The surface this nanobody comes to cover lies mostly on the beta strands of the ATP synthase epsilon chain from Acetobacteraceae. It mixes hydrophobic and charged side chains and takes in a short loop, with helices nearby.

Target sequence: MPLRVEIVSPAKRLVDRQVDMVVVPGMEGNIAAMPGRAPLMLQLRGGVVALYENEKIIDRYFVDGGFVDMGADHCTILADSARLMHELSADKAKDRLQELENDLAHVGSRAEDPYDAYDRLRAEIQKAQAEIEASEGHH

Starting binder: EVQLVESGGGLVQPGGSLTLSCAASGFTSSFTLAAWYRQAPGKKRELVAYITSYGGIAYMKSVKGRFTISRDNAKNSVYLQMNSLRAEDTAVYYCAALFRGDPFFYWGQGTLVTVSS

Computed backbone of the complex, before any changes:
């Protein structure tokens, strides 16, 4: 029984196809969506979504965080953005990481709720780091 | 043509409540996914909550437990009940939706929520 995978960003539906399995970057680790799985709703970290057919990866997409709704016959990902692996830029991600690290250093002087600001910046830093790793490690 | 129209924004004191509504028109199928986003001055637009046609619901961390997203498929409408409002919830709130058979992610024009004394 195939699994319908959809990857959606604010602009459009980027992926709508059937596959055997999807591995998603959950906040607590990678998790598989496959036929017959109990319903599950997760927050995603920045990372790679891998689509499988016949036990082989057939496509990869990078997501900048988001959420996944998965069940017995579907996996729906709402991502802040989703890109093909060749669209990633280690250089742009390093620049963004530097900007975020500068922002993190100044949270205490500007934020009304420093814990909230730290959490948000750490999530964005993780996304930038994940993009760097994905773009440099994928050859 | 598909149109999303938000309503229910306004000025409210901290600790107060508002219900945002989003009505969809001009489309012949139900949504695959509907979401509320917000954008505060000087910040990027961020996802607040979403609901899928499969029954999945998710919230951003800072609103979980205070906000509730819901839907009325018969009216093609999505709601955001906002309780225990805080100053940091001040933003323009946008409804967004993806409809079955349509590749576009549609946006409303936004409704302003101001939480201030």
């Amino acid at each position: 029984m195939p699994l319908r995978v959809e990857i959606v960003s604010p602009a459009k539906r980027l992926v709508d196809r059937q596959v055997d399995m999807v591995v998603v970057p959950g906040m607590e680790g990678n998790i598989a969506a496959m036929p017959g799985r109990a319903p599950l709703m997760l927050q995603l970290r920045g990372g790679v979504v891998a689509l499988y057919e016949n036990e082989k990866i057939i496509d990869r997409y990078f997501v900048d965080g988001g959420f996944v709704d998965m069940g017995a016959d579907h996996c729906t990902i709402l991502a802040d953005s989703a890109r093909l692996m060749h669209e990633l830029s280690a250089d742009k991600a390093k620049d963004r990481l530097q900007e975020l690290e500068n922002d993190l250093a100044h949270v205490g002087s500007r934020a009304e709720d420093p814990y909230d600001a730290y959490d948000r910046l750490r999530a964005e830093i993780q996304k930038a780091q994940a993009e760097i790793e994905a773009s440099e490690g994928h050859h | 043509e598909v149109q999303l129209v938000e309503s229910g924004g306004g000025l409210v004191q901290p600790g107060g409540s508002l219900t945002l509504s989003c009505a969809a028109s001009g489309f012949t199928s139900s949504f695959t996914l509907a979401a509320w986003y917000r954008q505060a001055p000087g910040k990027k637009r961020e996802l607040v909550a979403y609901i899928t046609s499969y029954g999945g619901i998710a919230y951003m961390k800072s609103v979980k437990g205070r906000f509730t997203i819901s839907r009325d498929n018969a009216k093609n409408s999505v709601y955001l009940q906002m309780n225990s409002l805080r100053a940091e919830d001040t933003a323009v709130y946008y409804c967004a939706a993806l409809f079955r058979g349509d590749p576009f992610f549609y946006w409303g024009q936004g409704t302003l929520v101001t939480v201030s004394s």

Nothing here is measured; every structure and every effect on binding is computed. Numbering runs sequentially along each chain, not by an antibody scheme. All mutations are in the binder and are made on the template, the best design so far.

Problem: The starting binder has no reliable placement, so the contacts of CDR2's Thr52 are unknown. What does asparagine in its place do to affinity?

Solution: It lowers predicted affinity. The placement stays uncertain, offering no explanation.

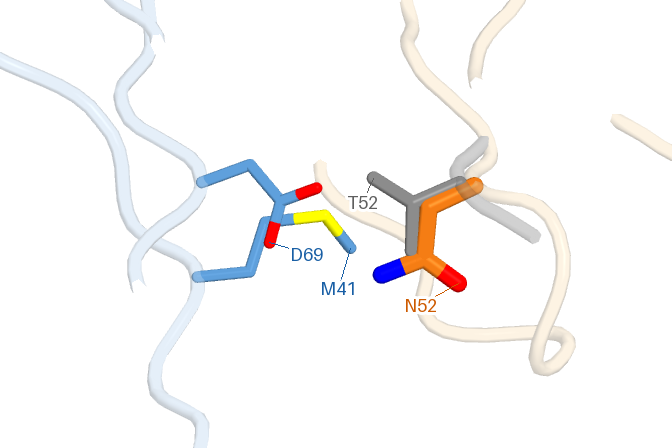
Asparagine (orange) in place of Thr52 (gray), with target Met41 and Asp69 (blue) and the old binder overlaid on the new pose. In every panel, a dashed line is a polar contact in that particular model; the text counts only contacts that most of the models share.

Problem: With tryptophan in place of CDR3's Phe105, whose partners are also unknown, how well does the binder bind?

Solution: Less well, the model predicts. The larger ring brings no dependable pose.

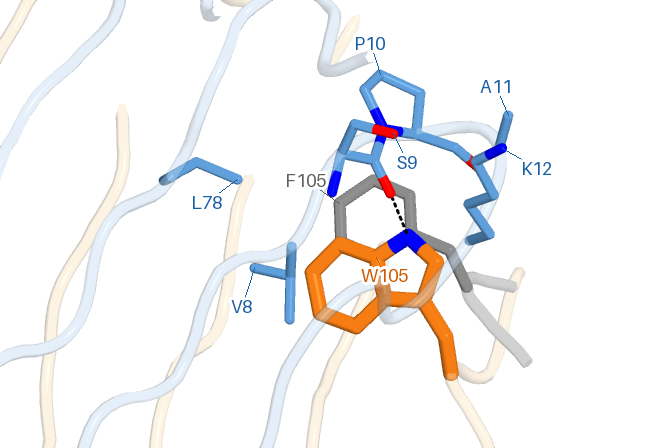
Tryptophan in place of Phe105, with target Val8 through Lys12 and Leu78.

Problem: Should glycine in place of CDR1's Leu33, again without known contacts, bind worse than the template?

Solution: Yes, it is predicted to. Without a settled pose, the cause is unclear.

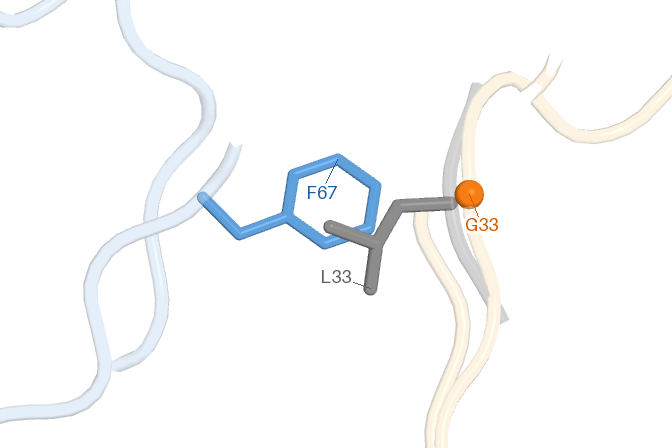
Glycine in place of Leu33, overlaid near target Phe67.

Problem: What does leucine in place of Tyr54, another CDR2 residue with unknown partners, do to affinity?

Solution: It lowers computed affinity, with no trustworthy contacts to interpret. The starting binder remains the template.

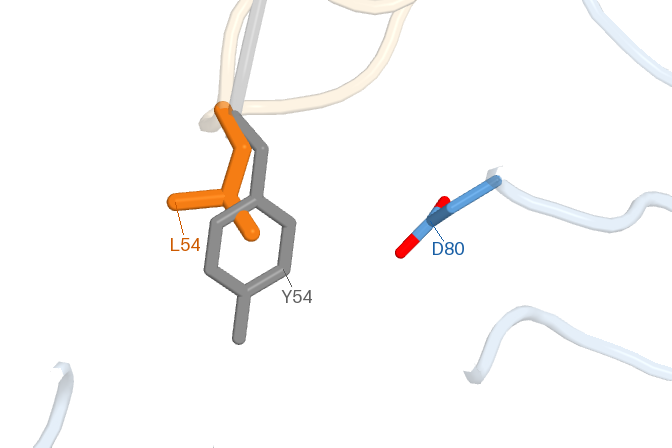
Leucine in place of Tyr54, overlaid near target Asp80.

Problem: With phenylalanine in place of CDR2's Tyr50, whose contacts are uncertain, how well does the binder bind?

Solution: Far better, by prediction, and this becomes the template. A clear pose emerges, with the ring against target Met41, Phe67 and Leu78. Dropping the hydroxyl probably suits this hydrophobic patch, since burying a polar group without a partner is costly.

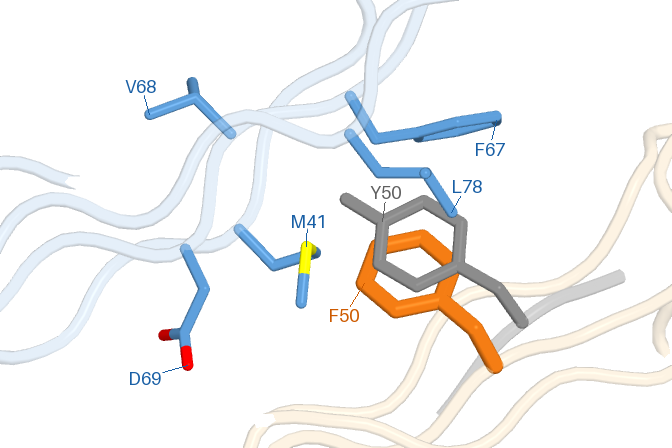
Phenylalanine in place of Tyr50, with target Met41, Phe67, Asp69 and Leu78.

Problem: Gly56 in CDR2 grazes target Met41 and Asp69. Should glutamine in its place bind worse than the template?

Solution: Yes, far worse in the model. The pose becomes uncertain, perhaps because there is little room for a side chain.

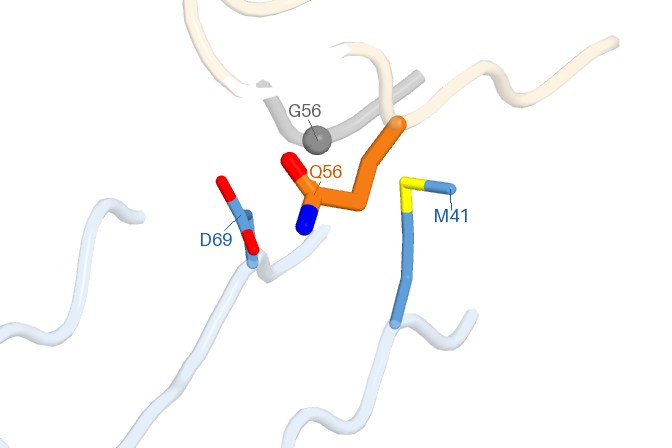
Glutamine in place of Gly56, with target Met41 and Asp69.

Problem: Phe50 rests on the hydrophobic patch, and the backbone of CDR3's Phe99 hydrogen-bonds to target Arg13. What do tyrosine in place of Phe50 and tryptophan in place of Phe99 do to affinity?

Solution: They sharply lower predicted affinity. Tyrosine meets the same patch, but Trp99 only brushes target Arg13, and binder Ala58 leaves target Met41. The restored hydroxyl, the lost bond or both may be responsible.

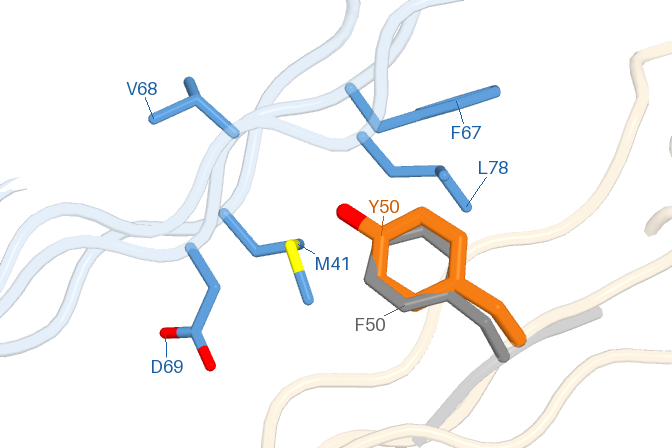
Tyrosine in place of Phe50, with target Met41, Phe67 and Leu78.

Problem: With valine in place of Gly56, at the fringe of target Met41 and Asp69, how well does the binder bind?

Solution: Far less well, the model predicts, and without a reliable pose. Since polar and hydrophobic replacements both fare badly, glycine's small size or backbone freedom probably matters.

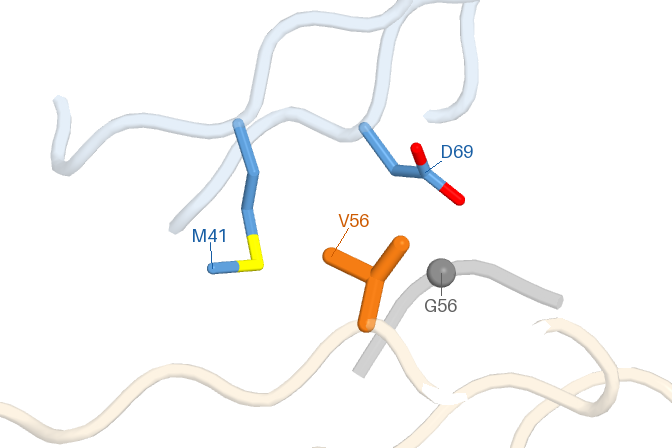
Valine in place of Gly56, with target Met41 and Asp69.

Problem: Leu33 touches target Leu78, and Phe105 lies against target Ser9, Pro10 and Leu78. Should a design with tryptophan in place of Leu33 and glutamate in place of Phe105 bind worse?

Solution: Yes, it is expected to bind far worse. Its placement is doubtful. Crowding by tryptophan or a charge beside hydrophobic surface could be the cause, but the two cannot be separated.

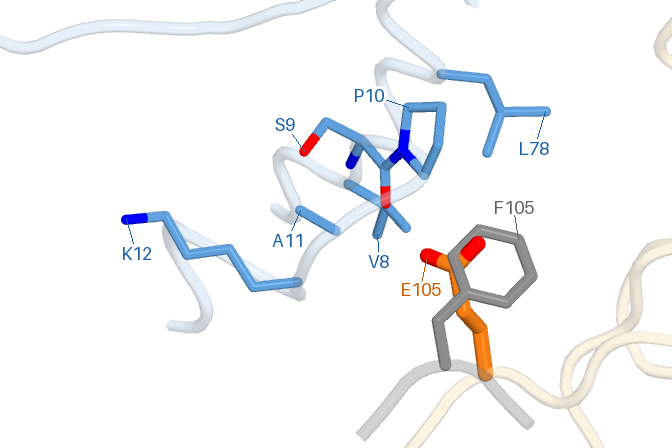
Glutamate in place of Phe105, with target Ser9, Pro10 and Leu78.

Problem: Thr52 touches and hydrogen-bonds to target Asp69, while Tyr54 leans on target His74. What do glycine in place of Thr52 and serine in place of Tyr54 do to affinity?

Solution: They greatly lower computed affinity. The pose shifts, and binder Ser54 and the Ser53 backbone bond to target Asp69 instead. Packing against target His74 goes, as does some CDR3 packing against target Arg13 and Pro10. The new bonds apparently cannot repay those losses.

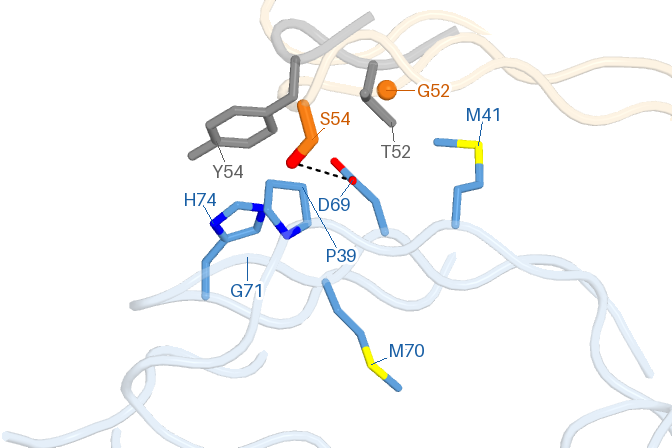
Glycine in place of Thr52 and serine in place of Tyr54, overlaid near target Met41, Asp69 and His74.

Problem: Leu98 in CDR3 sits against target Val8 and Arg13. With tryptophan in its place, how well does the binder bind?

Solution: Better, by prediction, so Trp98 joins Phe50 in the template. It covers target Val8, Ser9 and Leu78 and hydrogen-bonds to that serine's backbone. The indole likely suits this spot by combining a broad hydrophobic face with a hydrogen-bond donor. In CDR1, Thr32 also gains target Glu6, and Leu33 gains target Val8.

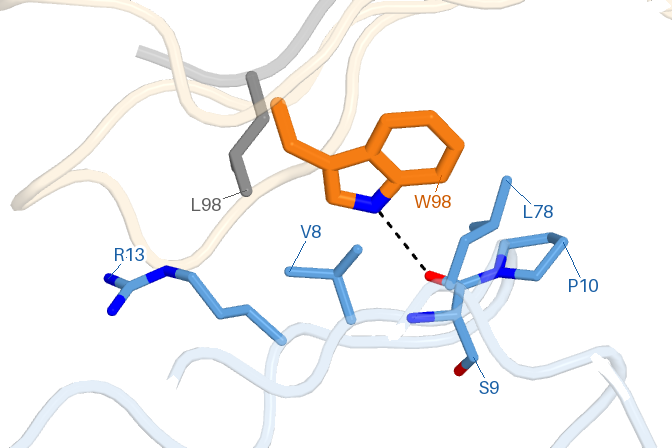
Tryptophan in place of Leu98, with target Val8, Ser9, Arg13 and Leu78.

Problem: Asp102 in CDR3 only just reaches target Arg13. Should alanine in its place bind worse than the template?

Solution: Yes, predicted binding is weaker. Alanine also skims that arginine, but the recent CDR1 contacts vanish, while others appear, including a salt bridge from binder Lys61 to target Asp119. The local contacts do not explain the result.

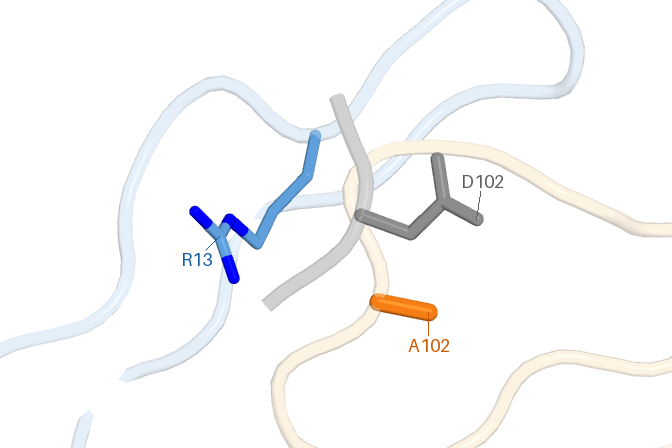
Alanine in place of Asp102, with target Arg13.

Problem: Arg100 in CDR3 forms a salt bridge with target Glu6 but lies near the positive target Arg4. What does glutamate in its place do to affinity?

Solution: It lowers modelled affinity. Glutamate pairs with target Arg4, but the bridge to target Glu6 and the same CDR1 contacts are lost. With target Asp16 also nearby, this area probably prefers a positive partner.

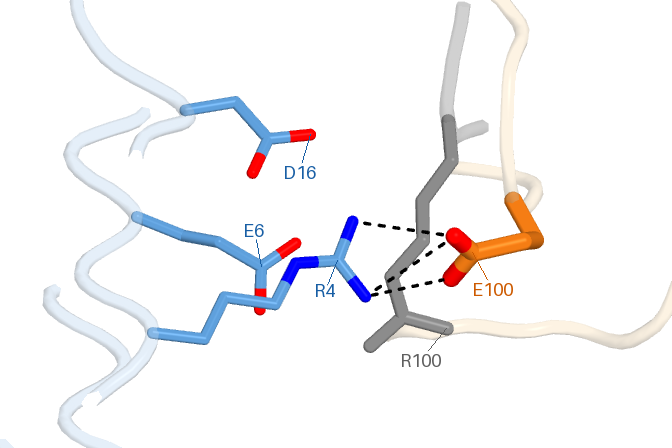
Glutamate in place of Arg100, with target Arg4, Glu6 and Asp16.

Problem: Leu33 now touches target Val8 and Leu78, and Phe105 touches target Pro10. With glutamine in place of Leu33 and threonine in place of Phe105, how well does the binder bind?

Solution: Better, the model predicts, and both mutations enter the template. Gln33 hydrogen-bonds to target Glu6 and Arg13 and rests on target Thr76. Thr105 keeps the proline contact and bonds to the backbone of target Ser9 and Lys12. These bonds plausibly outweigh the lost hydrophobic contacts, though this design credits neither mutation alone.

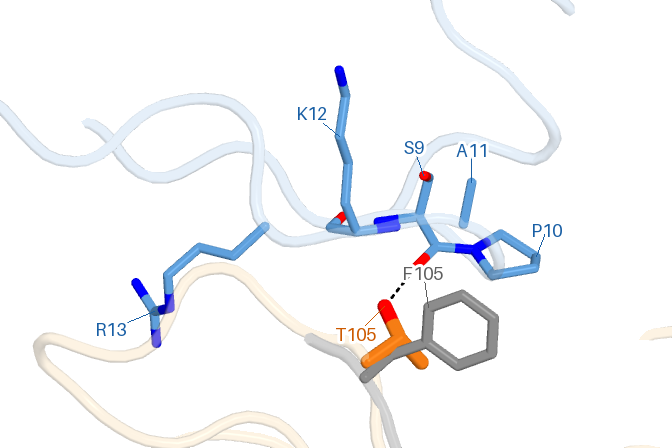
Threonine in place of Phe105, with target Ser9 through Arg13.

Problem: Should glutamine in place of Asp102, still in faint contact with target Arg13, bind worse than the template?

Solution: No, predicted binding is about the same, and the template keeps Asp102. Glutamine makes the same faint contact. Given the alanine result, polarity or size may matter more here than charge.

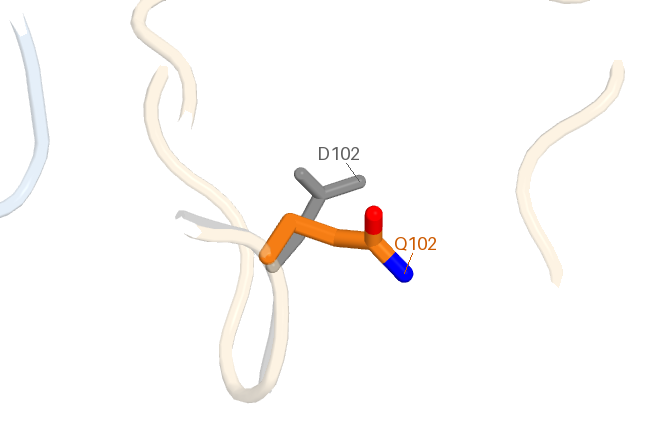
Glutamine in place of Asp102, with no target residue close enough to draw.

Problem: Trp98 contacts target Val8, Ser9, Arg13 and Leu78, while Thr105 holds the backbone around target Pro10. What do leucine in place of Trp98 and phenylalanine in place of Thr105 do to affinity?

Solution: They lower predicted affinity steeply, and the pose becomes unreliable. Neither replacement side chain can hydrogen-bond to the target's backbone, which likely contributes.

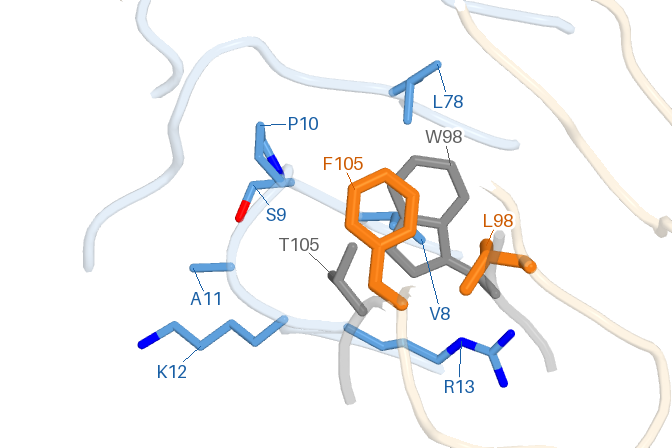
Leucine in place of Trp98 and phenylalanine in place of Thr105, with target Val8 through Arg13 and Leu78.

Problem: Thr105 touches target Pro10 and bonds to the backbone of target Ser9 and Lys12. With phenylalanine in its place and no other mutation, how well does the binder bind?

Solution: Far less well, by prediction. The ring still meets the proline, but threonine's bonds are gone. So are bonds from binder Gln33 and Pro103 to target Arg13, and from binder Trp107 to target Pro10. Threonine thus matters in itself, probably by seating its neighbors as well.

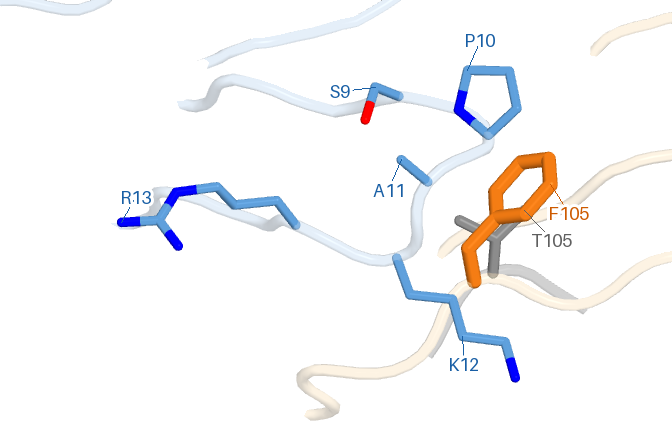
Phenylalanine in place of Thr105, with target Ser9 through Arg13.

The best design overall carries Gln33, Phe50, Trp98 and Thr105 and is predicted to bind far better than the starting binder.

Final binder: EVQLVESGGGLVQPGGSLTLSCAASGFTSSFTQAAWYRQAPGKKRELVAFITSYGGIAYMKSVKGRFTISRDNAKNSVYLQMNSLRAEDTAVYYCAAWFRGDPFTYWGQGTLVTVSS

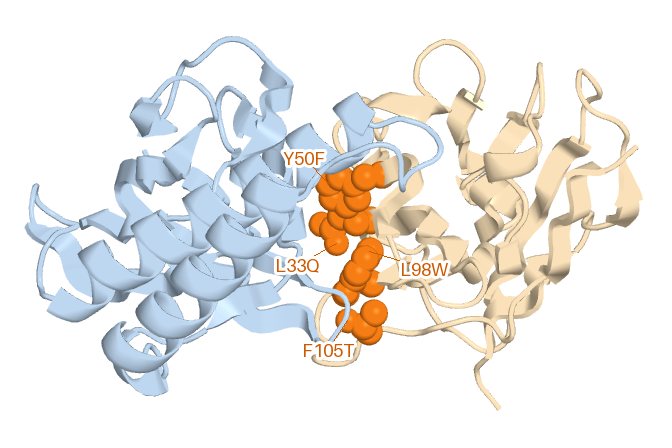
The final complex, with the target pale blue, the binder pale orange and the side chains that differ from the start as orange spheres.

The predictions favor a hydrophobic center bordered by hydrogen bonds. The target's Met41, Phe67 and Leu78 suit nonpolar partners, supplied by binder Leu47, Ala58 and the hydroxyl-free ring of Phe50. The target's stretch from Val8 to Arg13 suits side chains that both pack and bond to its backbone: a large tryptophan at binder position 98 and a small threonine at 105, supported by Trp107.

Around that center, the predictions favor keeping binder Thr52 and Tyr54 against target Asp69 and His74, and a positive residue at 100 facing target Glu6 and Asp16. Binder Gln33 fits between target Glu6 and Arg13, though its own benefit is unproven, and position 102 accepts aspartate or glutamine. They disfavor adding a side chain at binder position 56, reversing the charge at 100, trimming 102 to alanine, or putting a bulky aromatic ring at 105.